Designing a minibinder against an HNH endonuclease

A phenylalanine sits on a strand of our target, an HNH endonuclease, and two helices of the starting minibinder close around its ring. Nothing here is measured by experiment: the structures and the effects on binding are all computational predictions.

Here is the target: MKKEDRLKIYRKYDGHCAYCGKSIEYKDMQVDHLVPKNRGCYSRWSDKEGKFVVSHGDDSMENYMPSCRSCNLRKRDMSLEQFRSEITRQAKGLLNGKASFQVKMSLAYGLIEEHFDRQIEFYFEKFK

And here is the 82-residue starting binder: QEPRYTQKQVRYLVADAVEKVARRSPPGEVTAERQARIGNAAMERYRELRDDGGTISASQFERIMDEALEENGLPPYAAHLQ

Predicted starting complex, target first:
Amino acid sequence: MKKEDRLKIYRKYDGHCAYCGKSIEYKDMQVDHLVPKNRGCYSRWSDKEGKFVVSHGDDSMENYMPSCRSCNLRKRDMSLEQFRSEITRQAKGLLNGKASFQVKMSLAYGLIEEHFDRQIEFYFEKFK
Amino acid sequence: QEPRYTQKQVRYLVADAVEKVARRSPPGEVTAERQARIGNAAMERYRELRDDGGTISASQFERIMDEALEENGLPPYAAHLQ
């Protein structure tokens, strides 16, 4: 990939991970495919068209997303909706009867709160 | 009472539901094209049912999914969750 294209990807969301919104250093940026290339076509919402459209995984700038290493590794070849569901599933796993003392006490004293009814919204979906 | 969903939340819920249906159907039966068609039928029904605040209830969400699936020749949503 050309340096010019990497810089364009990096600036897409002002140097933040498209998913979690973490500020990332340019040298640490991973380039993710929003629609995985090796998983065929997906139905996805197009803000531009105001409807669901068929998308193919490709090497277009539209399909390139700046990502931190953690989000890139966790998403891998998942569809966006699989990744969205996975985040909630993993978070619920922290409370699955095997909650650490730290999590248990943090909840008991209200230092953290459960919001599993909250819809996960990625940084790029809120950008602008 | 039961939760209400905004248009944005409905979009995410519809997308997730359609992907679940596709994964639980025989390979090739619910293509990306068919998924988009079902999703758009569901969003059309959302626009018909939403209240003045632009929301629908959880029961209404289930209804729009069932109707979108039926329009596209598929069983109701609950039948895919087994």

That phenylalanine is the target's F52, touched by binder residues V14 and A15 on helix 1 and A36, N40 and M43 on helix 2. Helix 1 also reaches the target's acidic E81, E121 and E125. Each trial makes its swaps in the binder that is best so far, which we call the parent.

We begin with R11→L, R23→M and A36→E. Against the target, this variant is predicted to perform far worse than the parent. It finds no reliable pose, so we cannot inspect the new contacts. Leucine cannot keep R11's salt bridge to the target's D47, but with three swaps together, that is only one possible cause.

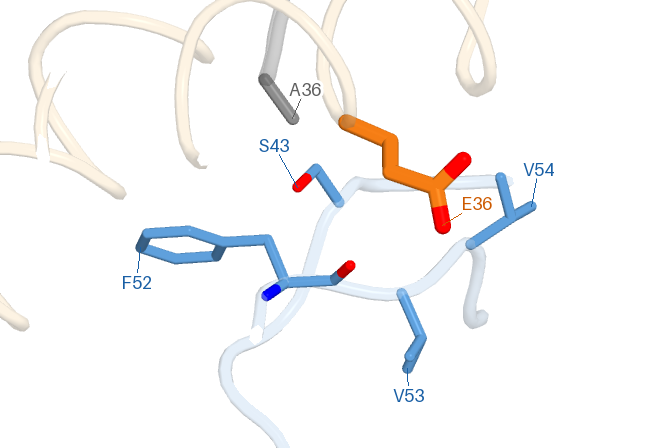
A36→E near the target's S43, F52, V53 and V54, with the old side chain gray, the new one orange and target residues blue. Here and below, any dashes link polar atoms that lie close in one sampled model; the discussion ignores those that don't recur across predictions.

Next come R11→L, D16→S and A36→E. Predicted affinity stands below the parent's. S16 trades a hydrogen bond to the target's S85 for one to E81, and E36 adds one to the backbone of the target's V54. But salt bridges disappear from binder position 11 to D47 and from binder K8 to E121, perhaps outweighing those gains.

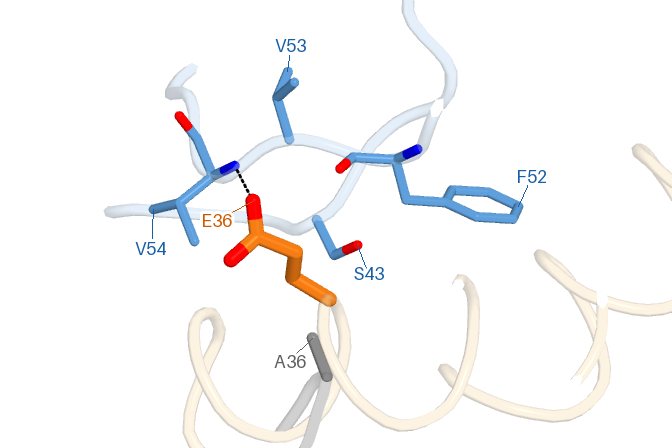
A36→E beside the target's S43, F52, V53 and V54.

Now we try E19→Y, A36→R and N40→D, and modelled binding is judged far worse. No dependable complex emerges. In the parent, N40 hydrogen-bonds to the backbone of the target's F52. Aspartate lacks the amide's donor group, which could matter, as could the bulk of the other two swaps.

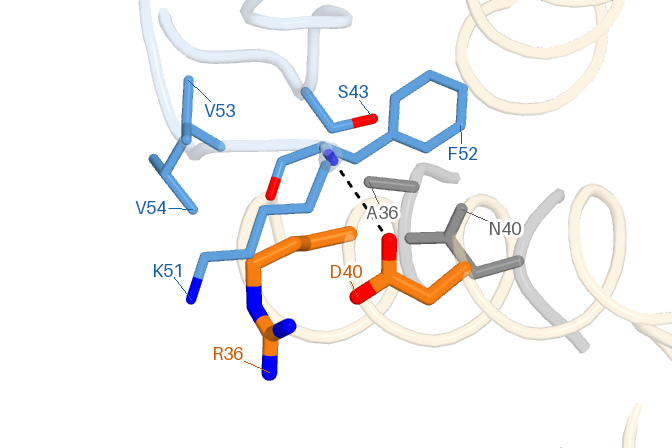
A36→R and N40→D with the target's S43 and K51 through V54.

Were the binder to take on Q9→N, Y12→N and A36→N, the expected result would be a loss of binding. The pose is uncertain. The parent's Y12 lies against the target's R84, Q119, E121 and E125, hydrogen-bonding to both glutamates, and a short asparagine probably cannot cover that surface.

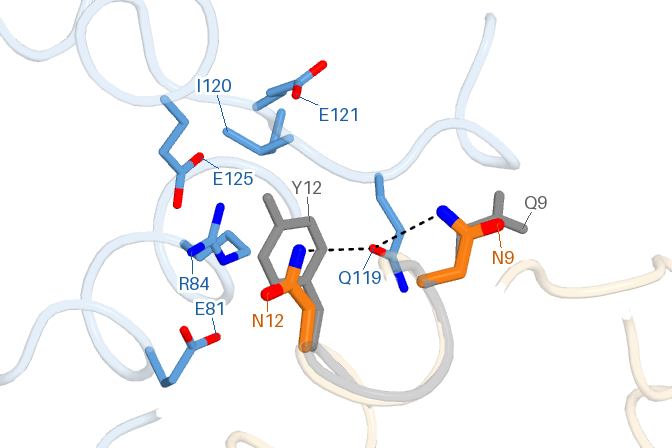
Y12→N and Q9→N near the target's R84, Q119, E121 and E125.

With A15→D, E19→I and A32→R, the modelled variant seems a far weaker binder. It has no trustworthy placement. Both alanines sit right against the target, A15 on F52 and E81, and A32 on C41, Y42 and V54, so larger, charged groups may not fit. Isoleucine also cannot make E19's hydrogen bond to the target's S79.

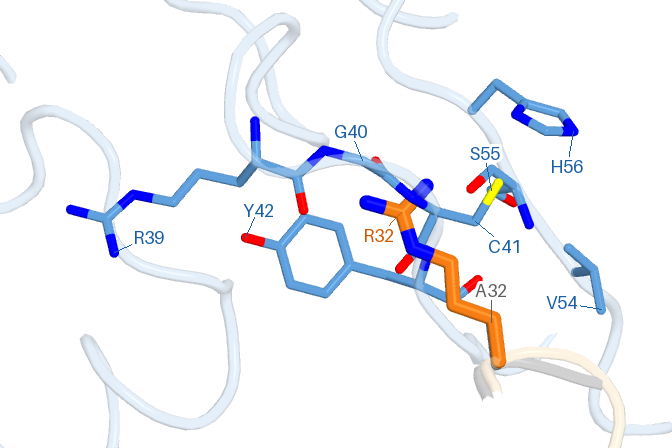
A32→R laid onto the parent's pose, near the target's C41, Y42 and V54.

The combination L13→G, A15→D and E33→Q is predicted to perform far worse than the parent. We get no firm pose. Aspartate 15 would again put a negative charge between the target's aromatic F52 and acidic E81, while glycine tends to loosen a helix. Either could contribute.

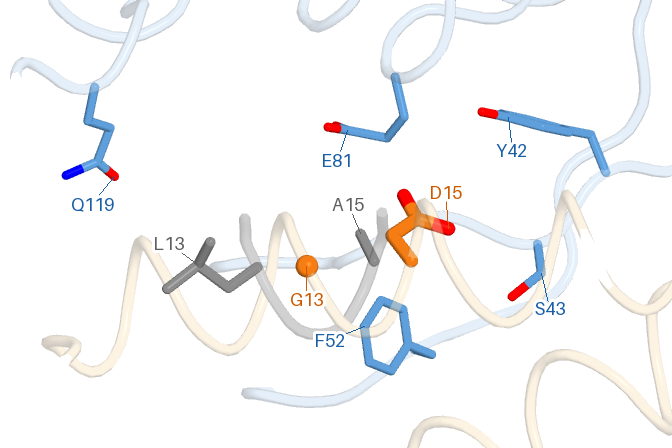
A15→D and L13→G near the target's F52, E81 and Q119.

After R11→L and V14→I, computed affinity falls below the parent's. L11 still rests on the target's W45, and I14 on its F52. However, the bridge to the target's D47 goes, and binder Y12 lets go of E121. Nothing polar replaces those contacts, which may explain the drop.

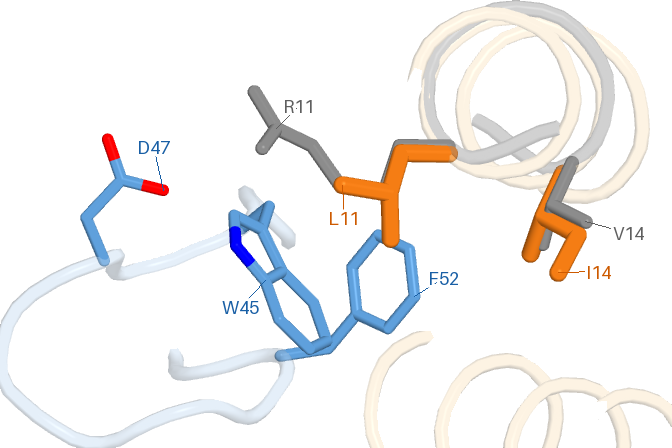
R11→L and V14→I with the target's W45, D47 and F52.

Pair V14→I with A36→E, and predicted binding is judged about equivalent. E36 gains the hydrogen bond to the target's V54 backbone but gives up alanine's contacts with S43 and F52, while I14 stays on F52. Gains and losses may cancel, and we keep the parent.

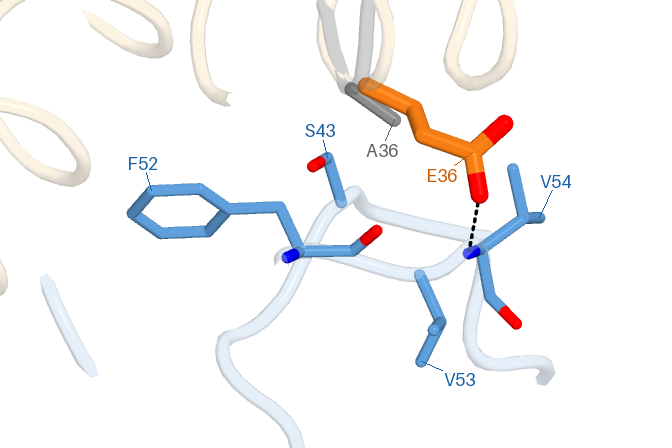
A36→E against the target's S43, F52, V53 and V54.

Taking on K8→H and R47→M would be expected to cost binding. K8 forms a salt bridge with the target's E121 and a hydrogen bond to its E125 backbone. Histidine, shorter and mostly neutral, only grazes E121. Binder R47 has little contact to lose, so position 8 is the likelier cause.

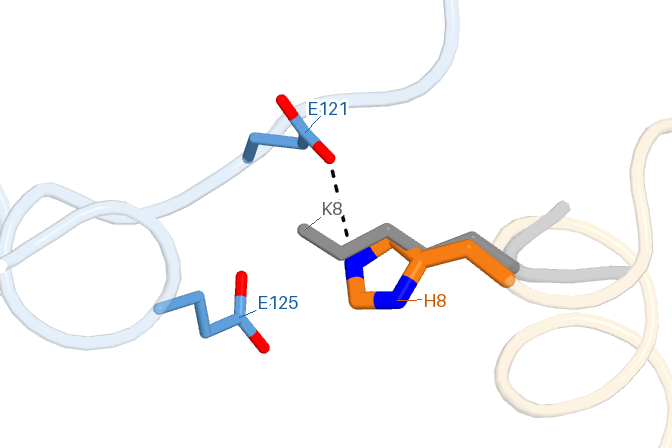
K8→H near the target's E121 and E125.

The variant with K8→Q and R11→N looks like a weaker binder in the model. Two positive charges become neutral amides, and the salt bridges to the target's E121 and D47 both vanish. Binder Y12 also loses E121. In this pose, polarity alone seems a poor substitute for charge.

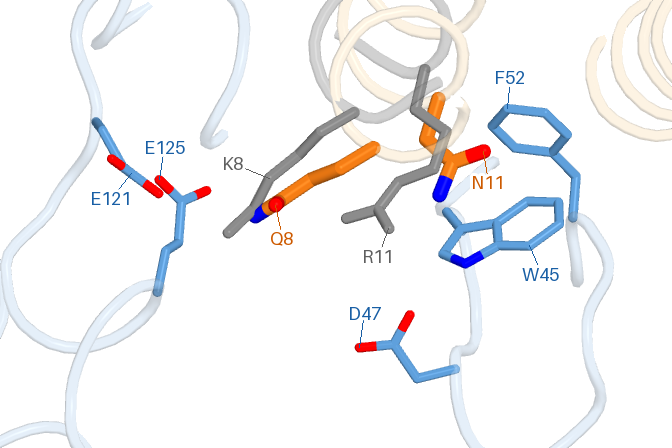
R11→N and K8→Q near the target's W45, D47, E121 and E125.

Now take D16→S, R23→M and A36→E. This variant is predicted to perform far better, and it becomes the parent. The pose shifts. S16 hydrogen-bonds to the target's E81 and R84, M23 lies against E81, and E36 bonds to the V54 backbone. Binder K8 releases its partners, while binder Q9 and R4 engage backbone at the target's C-terminal end. Removing an acid near E81 plausibly helps. Yet each swap has also appeared in a losing variant, so the credit belongs to the combination.

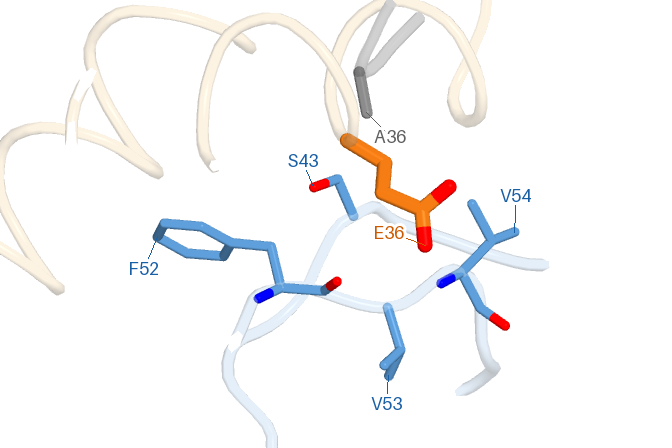
A36→E alongside the target's S43, F52, V53 and V54.

With S16→N and M23→N, predicted affinity stands far below the new parent's. N16 merely brushes the target's E81 and R84, and N23 loses steady contact altogether. Binder R4 and Q9 each lose a hydrogen bond too. Serine's compact hydroxyl and methionine's long reach apparently suit this patch better than two amides.

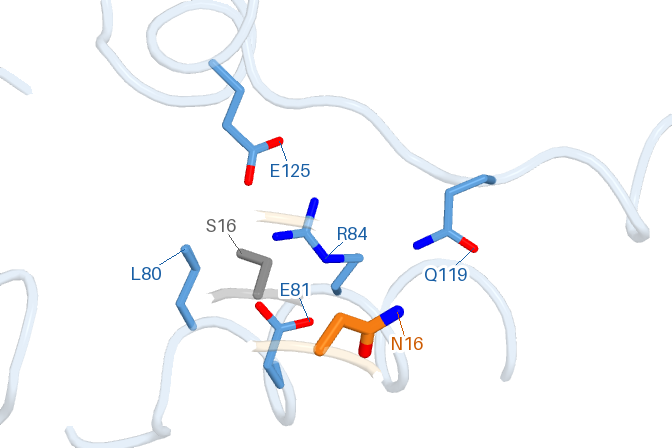
S16→N near the target's E81, R84 and E125.

For V14→I with V18→A, computed binding is judged better, and both swaps carry forward. I14 touches the target's F52 as valine did, position 18 makes no lasting contact either way, and binder A15 actually comes off F52. The contacts do not explain this gain.

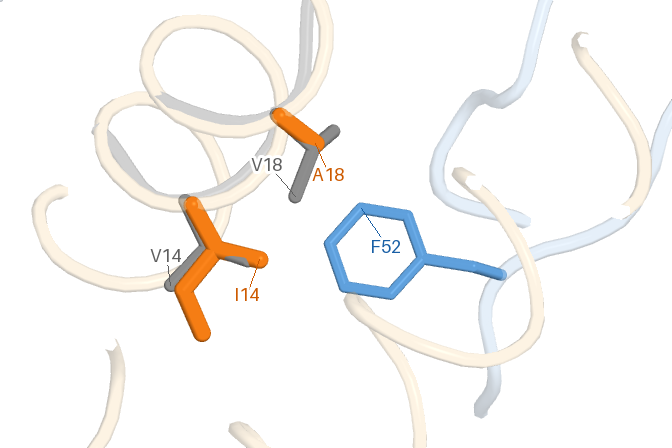
V14→I and V18→A with the target's F52.

Were the binder to adopt Q9→S and I14→L, we would expect a large loss of binding. Q9 hydrogen-bonds to the target's K128 and to the backbone of E125, K126 and F127, whereas serine hardly reaches E125. L14 stays on the target's F52, so the lost network is the more visible explanation.

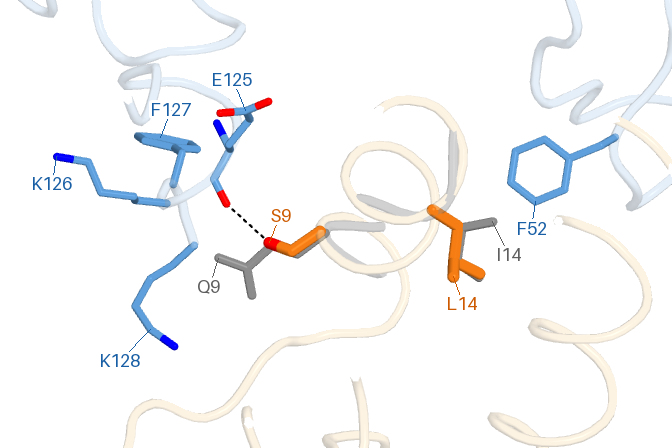
Q9→S and I14→L with the target's F52 and E125 through K128.

Modelled with Q9→N, S16→N and E36→K, the binder appears far weaker. N9, one carbon shorter, keeps only the bond to the target's E125 backbone. N16 trades the target's E81 and R84 for E125. K36 still lies along the target's strand but loses the hydrogen bonds to S43 and V54. Unlike glutamate, lysine's side chain cannot accept one.

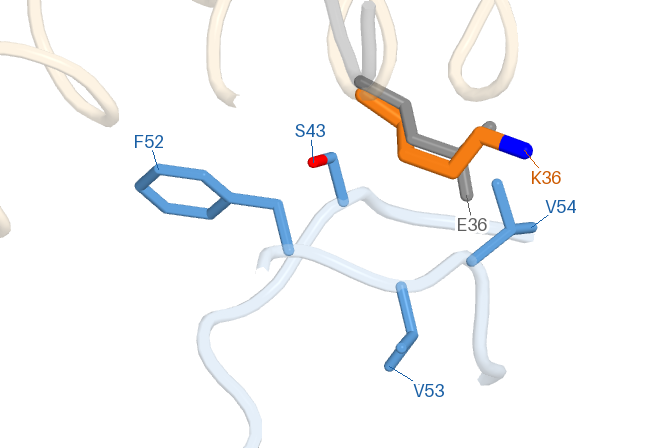
E36→K beside the target's S43, F52, V53 and V54.

The set S16→N, E19→Y and A32→I is predicted to perform far worse than the parent. No convincing pose remains. Serine 16 is replaced again, and larger side chains arrive where E19 meets the target's S79 and E81 and where A32 meets its Y42 and V54. Crowding is plausible, though we cannot single out a swap.

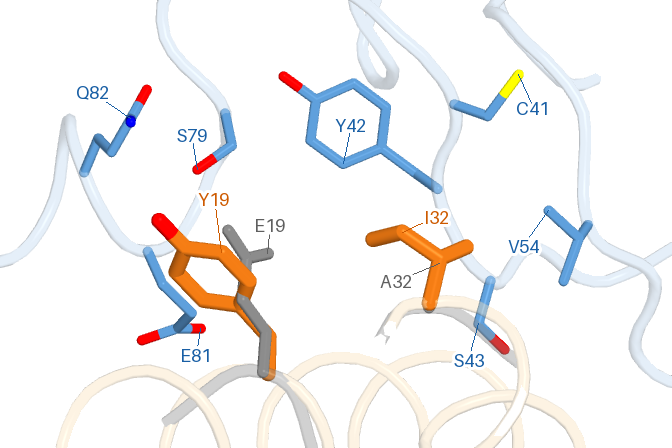
A32→I and E19→Y laid onto the parent's pose, near the target's Y42, V54, S79 and E81.

After R11→L, L13→R and H80→Y, predicted affinity stands above the parent's, and we keep all three. L11 gives up the bridge to the target's D47 but touches both W45 and F52. Position 13, previously without a steady partner, now forms a salt bridge with the target's E121 and bonds to its E125 backbone. Binder Y12 gains the target's E62 and M65, while Y80 stays clear of the interface. Every earlier variant with L11 lost, so the new salt bridge or the shifted pose may be what makes room for it here.

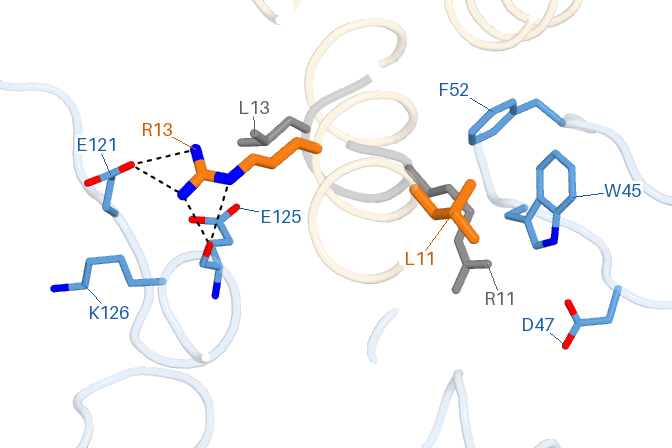
R11→L and L13→R with the target's W45, D47, F52, E121 and E125.

That variant is our overall best, predicted to bind far better than the start, with a confidently modelled interface. It carries R11→L, L13→R, V14→I, D16→S, V18→A, R23→M, A36→E and H80→Y.

Here is its sequence: QEPRYTQKQVLYRIASAAEKVAMRSPPGEVTAERQERIGNAAMERYRELRDDGGTISASQFERIMDEALEENGLPPYAAYLQ

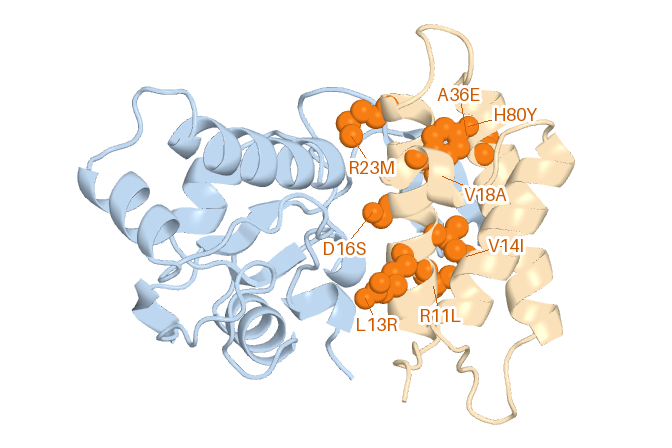
The final complex, target pale blue and binder pale orange, with side chains that differ from the start shown as orange spheres.

So what does this target want? The predictions favor nonpolar cover for its F52 and W45, supplied by binder L11, I14, A15 and M43. Along that same target strand, they favor backbone hydrogen bonds, from binder N40 to F52 and E36 to V54. Near the target's E81 and R84, they favor a small hydroxyl at binder position 16 and a long nonpolar side chain at 23. Toward the target's C-terminus, they favor a glutamine at 9 long enough to reach several backbone groups, and a positive charge for E121, here arginine 13. Tyrosine 12 provides a broad ring against the target's L34, M65 and F124.

Judging mostly from swaps made in groups, the predictions argue against charge or bulk at binder positions 15 and 32, shorter side chains at 9 and 12, asparagine at 16, and tyrosine or isoleucine at 19. They also argue against giving up a salt bridge with little in return. And because the same swap appears in both winners and losers, each is best judged together with its neighbors.